The target is a minor capsid protein.

Target sequence: MNTLSIEYDILKCGDTSHSFVLSAAADGITQTFTDESQVVVKVGDANLKQVATLDTLVNEDGSLIASSANLAKLTAGQYSVELWQTTDTGVVVYPSNGQAIITLMPSIN

Starting minibinder: QPYPLPFRPKFRSPEERARFERVLDRRLAEFEATGQPMTEQSLRNLIFLAAMEARRWVRARRA

Folding the sequences together gives this model.
Amino acid sequence: MNTLSIEYDILKCGDTSHSFVLSAAADGITQTFTDESQVVVKVGDANLKQVATLDTLVNEDGSLIASSANLAKLTAGQYSVELWQTTDTGVVVYPSNGQAIITLMPSIN
Amino acid sequence: QPYPLPFRPKFRSPEERARFERVLDRRLAEFEATGQPMTEQSLRNLIFLAAMEARRWVRARRA
């Protein structure tokens, strides 16, 4: 079972200077990454329609850091997050069941 | 720089690392010139932006 956990998963709508820490695990084993080019972090609305892709970096410890820069025009609410990893044997998606969530809090317009 | 870094990007080459360090030093100096207090959020953002800039620079040299 693939899992995805997100640190700093709550931010204000319009905050483009926020960063998330993404931790992926397969069958309870933490996954580490070496190259951002094989990773896509997708943000979906309540209907799982993709509304953004996050810029990401691999941290020195192999975890992922993602930026809120591409979330600027999204409205307040909860959004699903998926990590799509391309491997030599195919694509792996995190999480494999359920959804990882970020929350965009209402902000002054 | 006086701040412990909350994360450090994984670099593909010593060249990328050297560029990141130069860009981060510049961005930190620019931020300090504003007089705004450094927060963990702002530090994380400056590191992220410096890493992205270093990557673009290295890719442009090899293109």
């Amino acid at each position: 079972m693939n899992t995805l956990s997100i640190e700093y998963d709550i931010l204000k709508c319009g905050d483009t200077s926020h960063s998330f820490v993404l931790s992926a695990a397969a069958d309870g084993i933490t996954q580490t990454f070496t190259d951002e080019s094989q990773v896509v972090v997708k943000v979906g609305d309540a209907n799982l329609k993709q509304v953004a892709t996050l810029d990401t970096l691999v941290n020195e410890d192999g975890s992922l850091i993602a930026s809120s820069a591409n979330l600027a025009k999204l409205t307040a609410g909860q959004y699903s997050v998926e990590l799509w990893q391309t491997t030599d044997t195919g694509v792996v998606v995190y999480p494999s069941n359920g959804q990882a969530i970020i929350t965009l809090m209402p902000s002054i317009n | 720089q006086p701040y412990p870094l909350p994360f450090r990007p994984k670099f593909r080459s010593p060249e990328e690392r050297a560029r990141f360090e130069r860009v981060l030093d510049r961005r930190l100096a620019e931020f300090e010139a504003t007089g705004q207090p450094m927060t963990e959020q702002s530090l994380r953002n400056l590191i992220f932006l410096a890493a992205m800039e270093a990557r673009r620079w290295v890719r442009a040299r090899r293109a």

Every structure and every change in binding described here is a computer model's prediction, not a measurement.

## Mutant 1: positions 10, 40 and 44

The first mutant combines K10→R, E40→H and R44→H. The binder's K10 sits in a loop, touching target T34 and pairing backbones with target V58. On the binder's second helix, E40 hydrogen-bonds to target Y8, while R44 leans on Y8 and hydrogen-bonds to target S19.

The model suggests much looser binding than for the starting design, which stays as the parent sequence, the best design so far and the base for the next mutant. No reliable bound structure emerges. Histidine may be too short to replace E40 or R44, but the three substitutions cannot be judged separately.

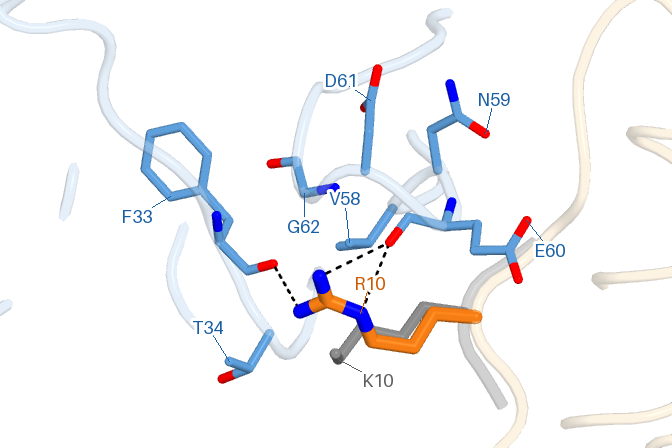
K10→R near target T34, V58 and N59, with the old side chain in gray, the new one in orange and target residues in blue. The close-ups each come from a single predicted structure, whose polar contacts are dashed; some don't hold up in repeat predictions, and the text doesn't count them.

## Mutant 2: positions 1, 45 and 47

Next come Q1→S, N45→H and I47→V. Of the old residues, only N45, on the second helix, keeps steady contact with the target, resting against S17.

Predicted affinity goes up, and this mutant becomes the parent sequence. H45 still touches target S17, while S1 and V47 make no lasting contact. Some contacts shift along the binder's loop, where F7 and K10 now touch target N59. A ring may cover S17 better than an amide does, though the contacts don't reveal which substitution helps.

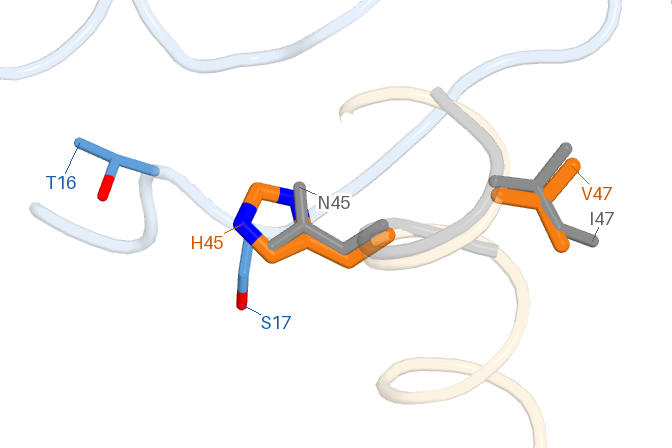
N45→H and I47→V, shown with target T16 and S17.

## Mutant 3: positions 7, 48 and 51

This mutant carries F7→L, F48→L and A51→M. The binder's F7 reaches from its loop to target N59 and I65. F48, on the second helix, spreads over target D55, T56, L57, I65, A66 and S67, and nearby A51 also touches L57.

These substitutions may make the binder far less potent than the parent sequence, and the model cannot place it with confidence. All three remain hydrophobic, so shape is a likely problem: two flat rings are gone and a small side chain has grown.

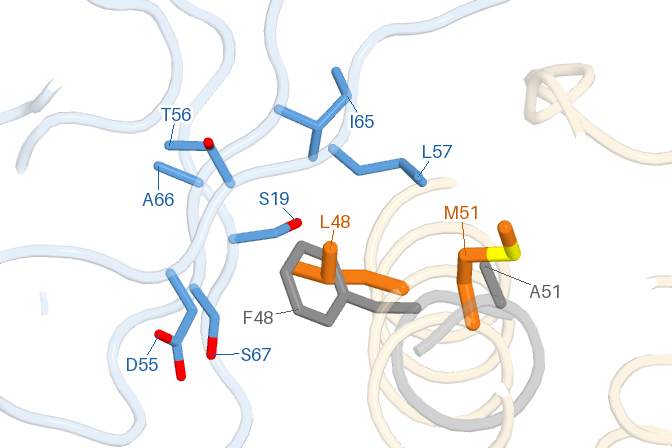
F48→L and A51→M by target L57, I65 and S67.

## Mutant 4: positions 40, 48 and 51

Here the substitutions are E40→K, F48→L and A51→K. They involve the binder's hydrogen bond to target Y8 and its hydrophobic contacts around target L57.

Modeling points to a large loss of binding, again without a dependable structure. Lysine reverses the charge at position 40 and brings a long, charged side chain to position 51, beside a greasy target leucine. Either could add to any cost of losing the phenylalanine.

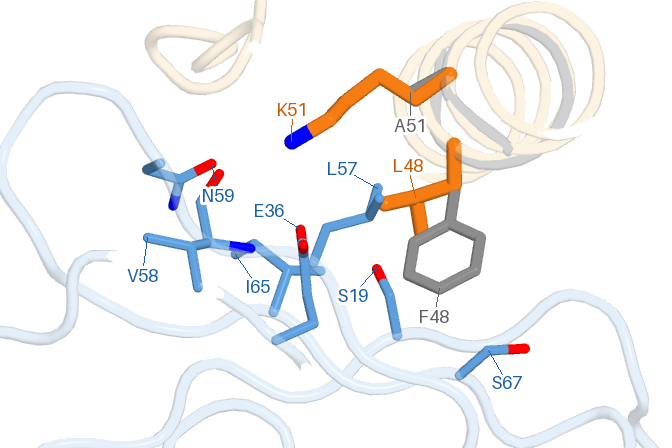
F48→L and A51→K, laid onto the earlier design's pose near target L57, V58 and I65.

## Mutant 5: positions 9, 40 and 48

The next set is P9→Y, E40→R and F48→H. The binder's P9 only grazes target V58, N59 and E60, while E40 and F48 hold target Y8 and the L57 patch, respectively.

Computed affinity drops sharply, and the placement is too uncertain to read contacts from. Histidine keeps a ring at position 48, but a smaller, more polar one that may suit this patch poorly. The charge reversal and the loss of a loop-stiffening proline are also suspects.

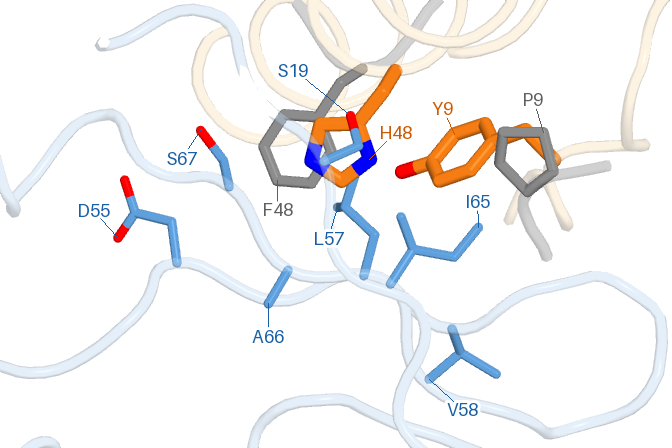
F48→H and P9→Y near target L57, V58 and I65.

## Mutant 6: positions 9, 40 and 55

This mutant brings together P9→N, E40→T and R55→H. P9 lies at the edge of the interface and E40 bonds to target Y8. R55, further along the second helix, forms a salt bridge with target E36 and touches target L57.

The binder is expected to be much less potent, and no trustworthy complex results. Histidine is short and mostly uncharged, making it an unlikely stand-in for that salt bridge. Every mutant that replaces E40 has fared badly, though always with other substitutions alongside.

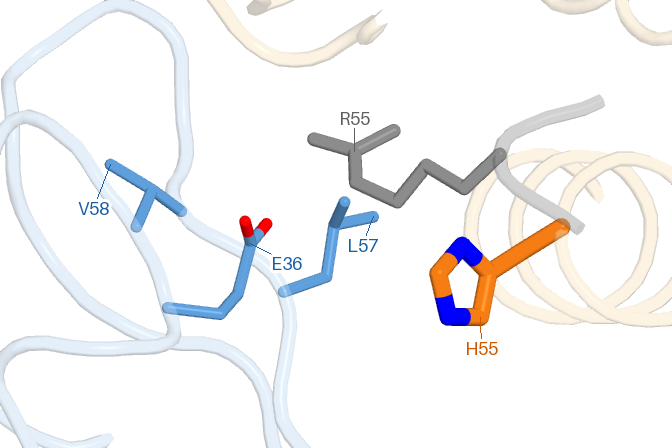
R55→H beside target E36, L57 and V58.

## Mutant 7: positions 41, 49 and 58

Q41→H, L49→D and V58→A all fall on the binder's second helix. Q41 hydrogen-bonds to D15 and S17 in a target loop, whereas the binder's L49 and V58 have no persistent partners on the target.

The modeled complex suggests tighter binding, so all three substitutions join the parent sequence. H41 keeps the bond to target D15 and rests on S17 without hydrogen-bonding to it. D49 and A58 make no steady contact, but the binder's R55 gains a hydrogen bond to the backbone of target V58. The benefit could come from the histidine or from a subtle resettling of the helix.

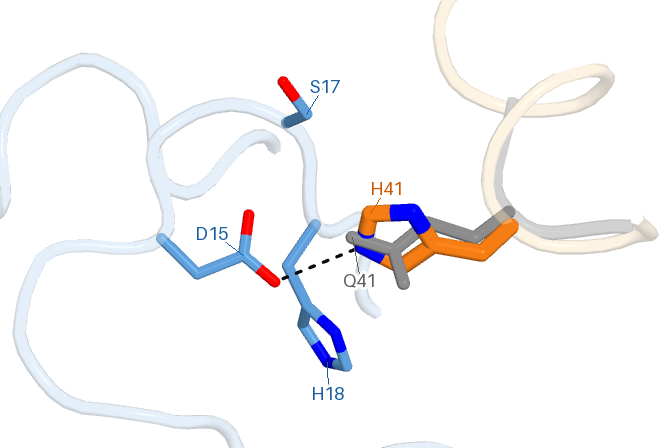
Q41→H against target D15, S17 and H18.

## Mutant 8: positions 7, 41 and 45

Now F7→A is combined with H41→Q and H45→D. F7 touches target N59 and I65, both histidines lie against target S17, and H41 also bonds to target D15.

Predicted affinity falls far below that of the parent sequence. A7 no longer reaches target I65, Q41 merely brushes target H18, and D45 engages target H18 and S19. The binder's F48 also loses target D55 and T56. Glutamine worked at position 41 in earlier designs, so the other substitutions may be shifting the helix, at a cost that the new hydrogen bonds to S19 do not repay.

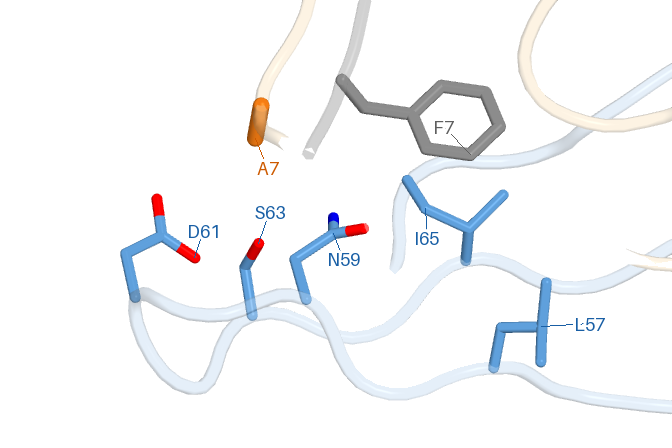
F7→A near target L57, N59 and I65.

## Mutant 9: positions 8, 10 and 44

The substitutions are R8→K, K10→H and R44→Q. The binder's R8 and K10 pair backbones with target E60 and V58. R8 also forms a salt bridge with E60, K10 bonds to the backbone of target T34, and R44 contacts target Y8 and S19.

This combination is predicted to be far less potent. The backbone pairing survives, but the R8 salt bridge and the bond to T34 disappear, and Q44 hardly reaches S19. The binder's E40 loses its bond to target Y8 as well. Side-chain reach seems to matter even when the backbone stays paired.

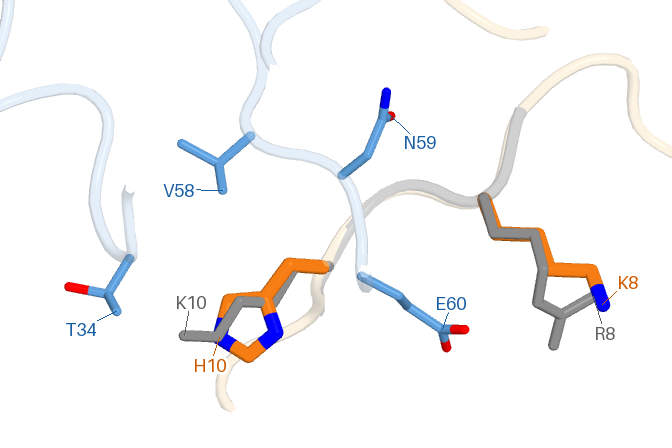
K10→H and R8→K along target T34, V58, N59 and E60.

## Mutant 10: position 48

F48→L now appears alone. The binder's phenylalanine covers target D55 to L57 and I65 to S67.

In the model, binding loosens. L48 keeps target L57, I65 and S67 but loses D55, T56 and A66, suggesting that this patch wants a broad, flat side chain. The loss is smaller than in mutants 3 and 4, so their other substitutions probably did additional harm.

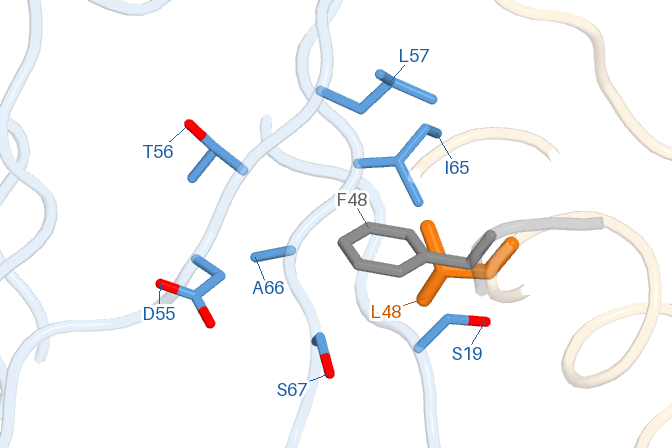
F48→L over target D55 to L57 and I65 to S67.

## Mutant 11: positions 7, 48 and 55

Here F48→L is joined by F7→S and R55→K. Both binder phenylalanines touch target I65. R55 forms its salt bridge with target E36 and also contacts target L57 and the V58 backbone.

The computed affinity is down by a wide margin. Neither S7 nor L48 touches I65, and K55 keeps only its E36 contacts. The binder's H41 also lets go of target D15 and S17. Since this is worse than F48→L alone, uncovering I65, shortening the arginine or both probably deepen the loss.

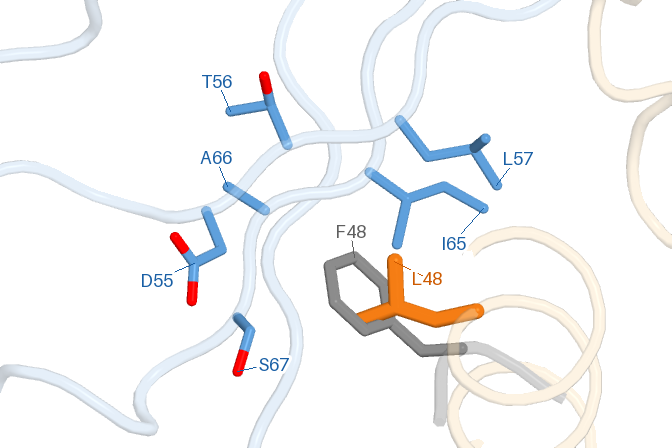
F48→L among target L57, I65 and S67.

## Mutant 12: position 52

M52→R changes a residue on the binder's second helix that lies against target D55 and L57.

The mutant is expected to be about as potent as the parent sequence, which keeps its methionine. R52 preserves both contacts, adding a salt bridge with D55 and a hydrogen bond to the backbone of target T56. These new bonds may only offset the cost of pulling charged groups away from water.

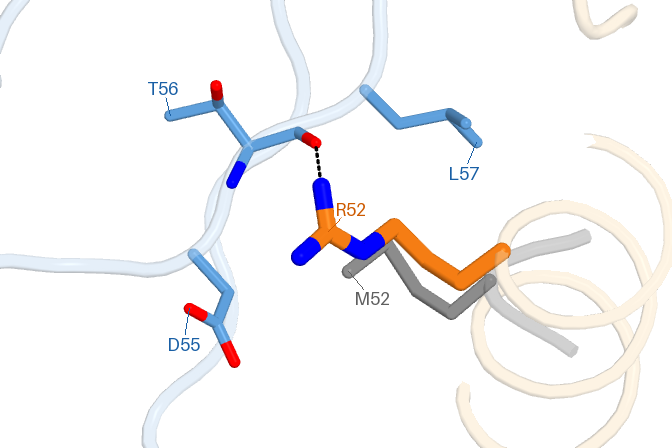
M52→R beside target D55, T56 and L57.

## Mutant 13: positions 17, 41 and 48

This mutant combines R17→P, H41→Y and F48→W. R17, on the binder's first helix, forms a salt bridge with target E60. H41 contacts target D15 and S17, and F48 covers the L57 patch.

The prediction is for looser binding. P17 loses the salt bridge, although Y41 keeps the D15 bond and adds target H18, and W48 touches the same residues as phenylalanine. Proline may disturb the first helix, or the larger rings may fit less well, so the result does not rule out either aromatic substitution.

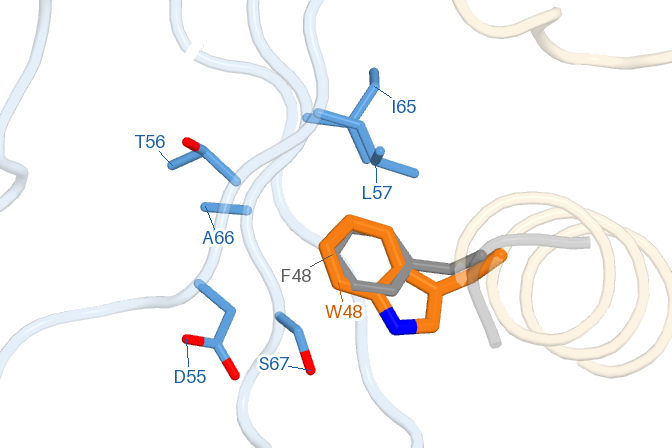
F48→W across target D55 to L57 and I65 to S67.

## Mutant 14: position 45

H45→Y swaps the ring that the binder rests on target S17.

Predicted affinity is essentially flat, and histidine stays. Y45 touches S17 and gains no other partner. The extra bulk probably has nothing more to grip here.

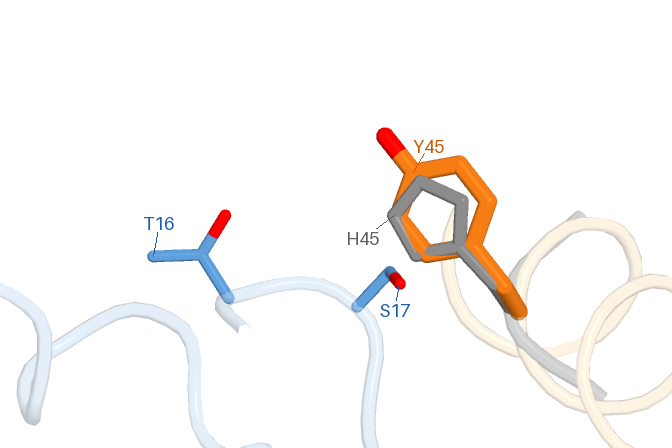
H45→Y next to target T16 and S17.

## Mutant 15: position 41

H41→A trims the binder side chain that hydrogen-bonds to target D15 and touches target S17.

This substitution likely makes the binder less potent. A41 loses the D15 bond and only skims S17, and the binder's neighboring E40 loses its bond to target Y8. A polar side chain long enough to reach D15 appears to steady this end of the helix.

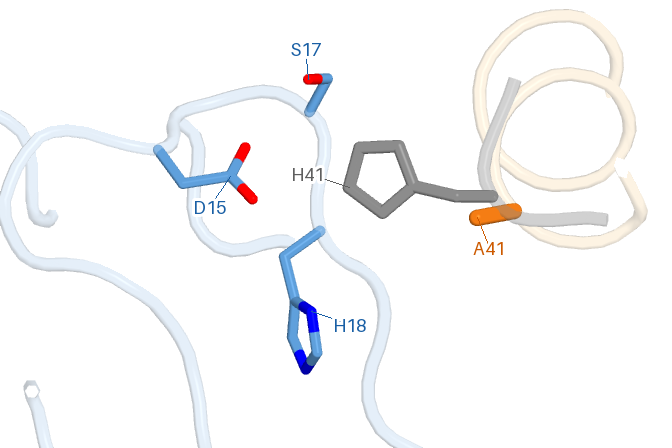
H41→A facing target D15, S17 and H18.

## Mutant 16: position 51

A51→G removes the methyl group with which this binder position touches target L57.

The modeled complex suggests tighter binding, and the mutant becomes the parent sequence. G51 has almost no contact with L57. Elsewhere, the binder's R8 regains a backbone hydrogen bond to target N59 and E40 settles against target Y8, while F7 and K10 lose touch with N59. Glycine usually destabilizes helices, but here it may let the binder sit more comfortably over L57. That would fit the poor showing of mutants with methionine or lysine here, though the contacts alone don't explain the gain.

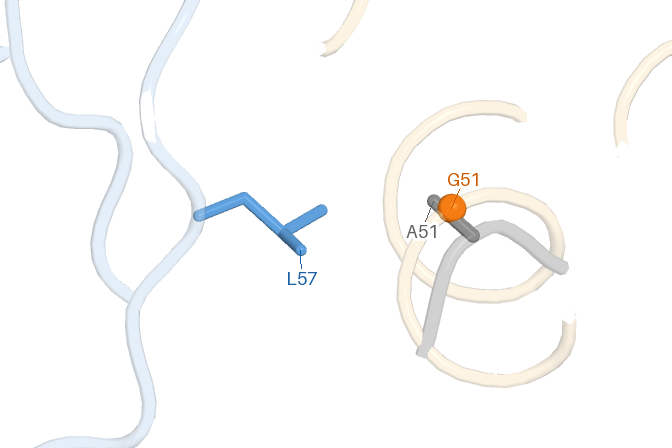
A51→G beside target L57.

## What this target wants

The best design overall is mutant 16, predicted to bind far better than the start, with a confidently modeled interface. It carries Q1→S, Q41→H, N45→H, I47→V, L49→D, A51→G and V58→A.

Final sequence: SPYPLPFRPKFRSPEERARFERVLDRRLAEFEATGQPMTEHSLRHLVFDAGMEARRWARARRA

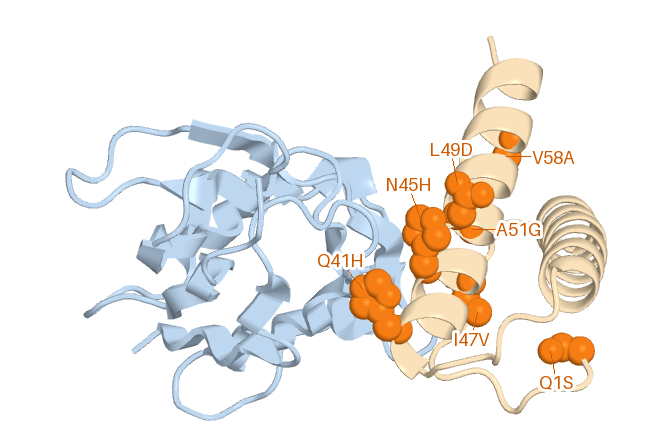
The final complex, with the target in pale blue, the binder in pale orange and side chains that differ from the start as orange spheres.

The predictions favor a broad aromatic side chain at binder position 48, over target L57, I65, A66 and S67, with phenylalanine the best supported. They favor glycine at nearby position 51 and a polar residue such as histidine at 41 to reach target D15. Position 45 accepts histidine or tyrosine, and 52 accepts methionine or arginine.

Evidence elsewhere comes from combined substitutions and is less certain. It favors keeping the binder's F7 on target I65, R8 and K10 along target V58 to E60, E40 and R44 by target Y8 and S19, and R55 against target E36. The binder's R12 and R59, never varied, form modeled salt bridges with target D35 and E36.

The predictions argue against shrinking the binder's F48 or H41 and, more tentatively, against adding bulk at 51, replacing E40 or shortening the interface arginines. An extra salt bridge or a larger ring does not by itself improve predicted binding.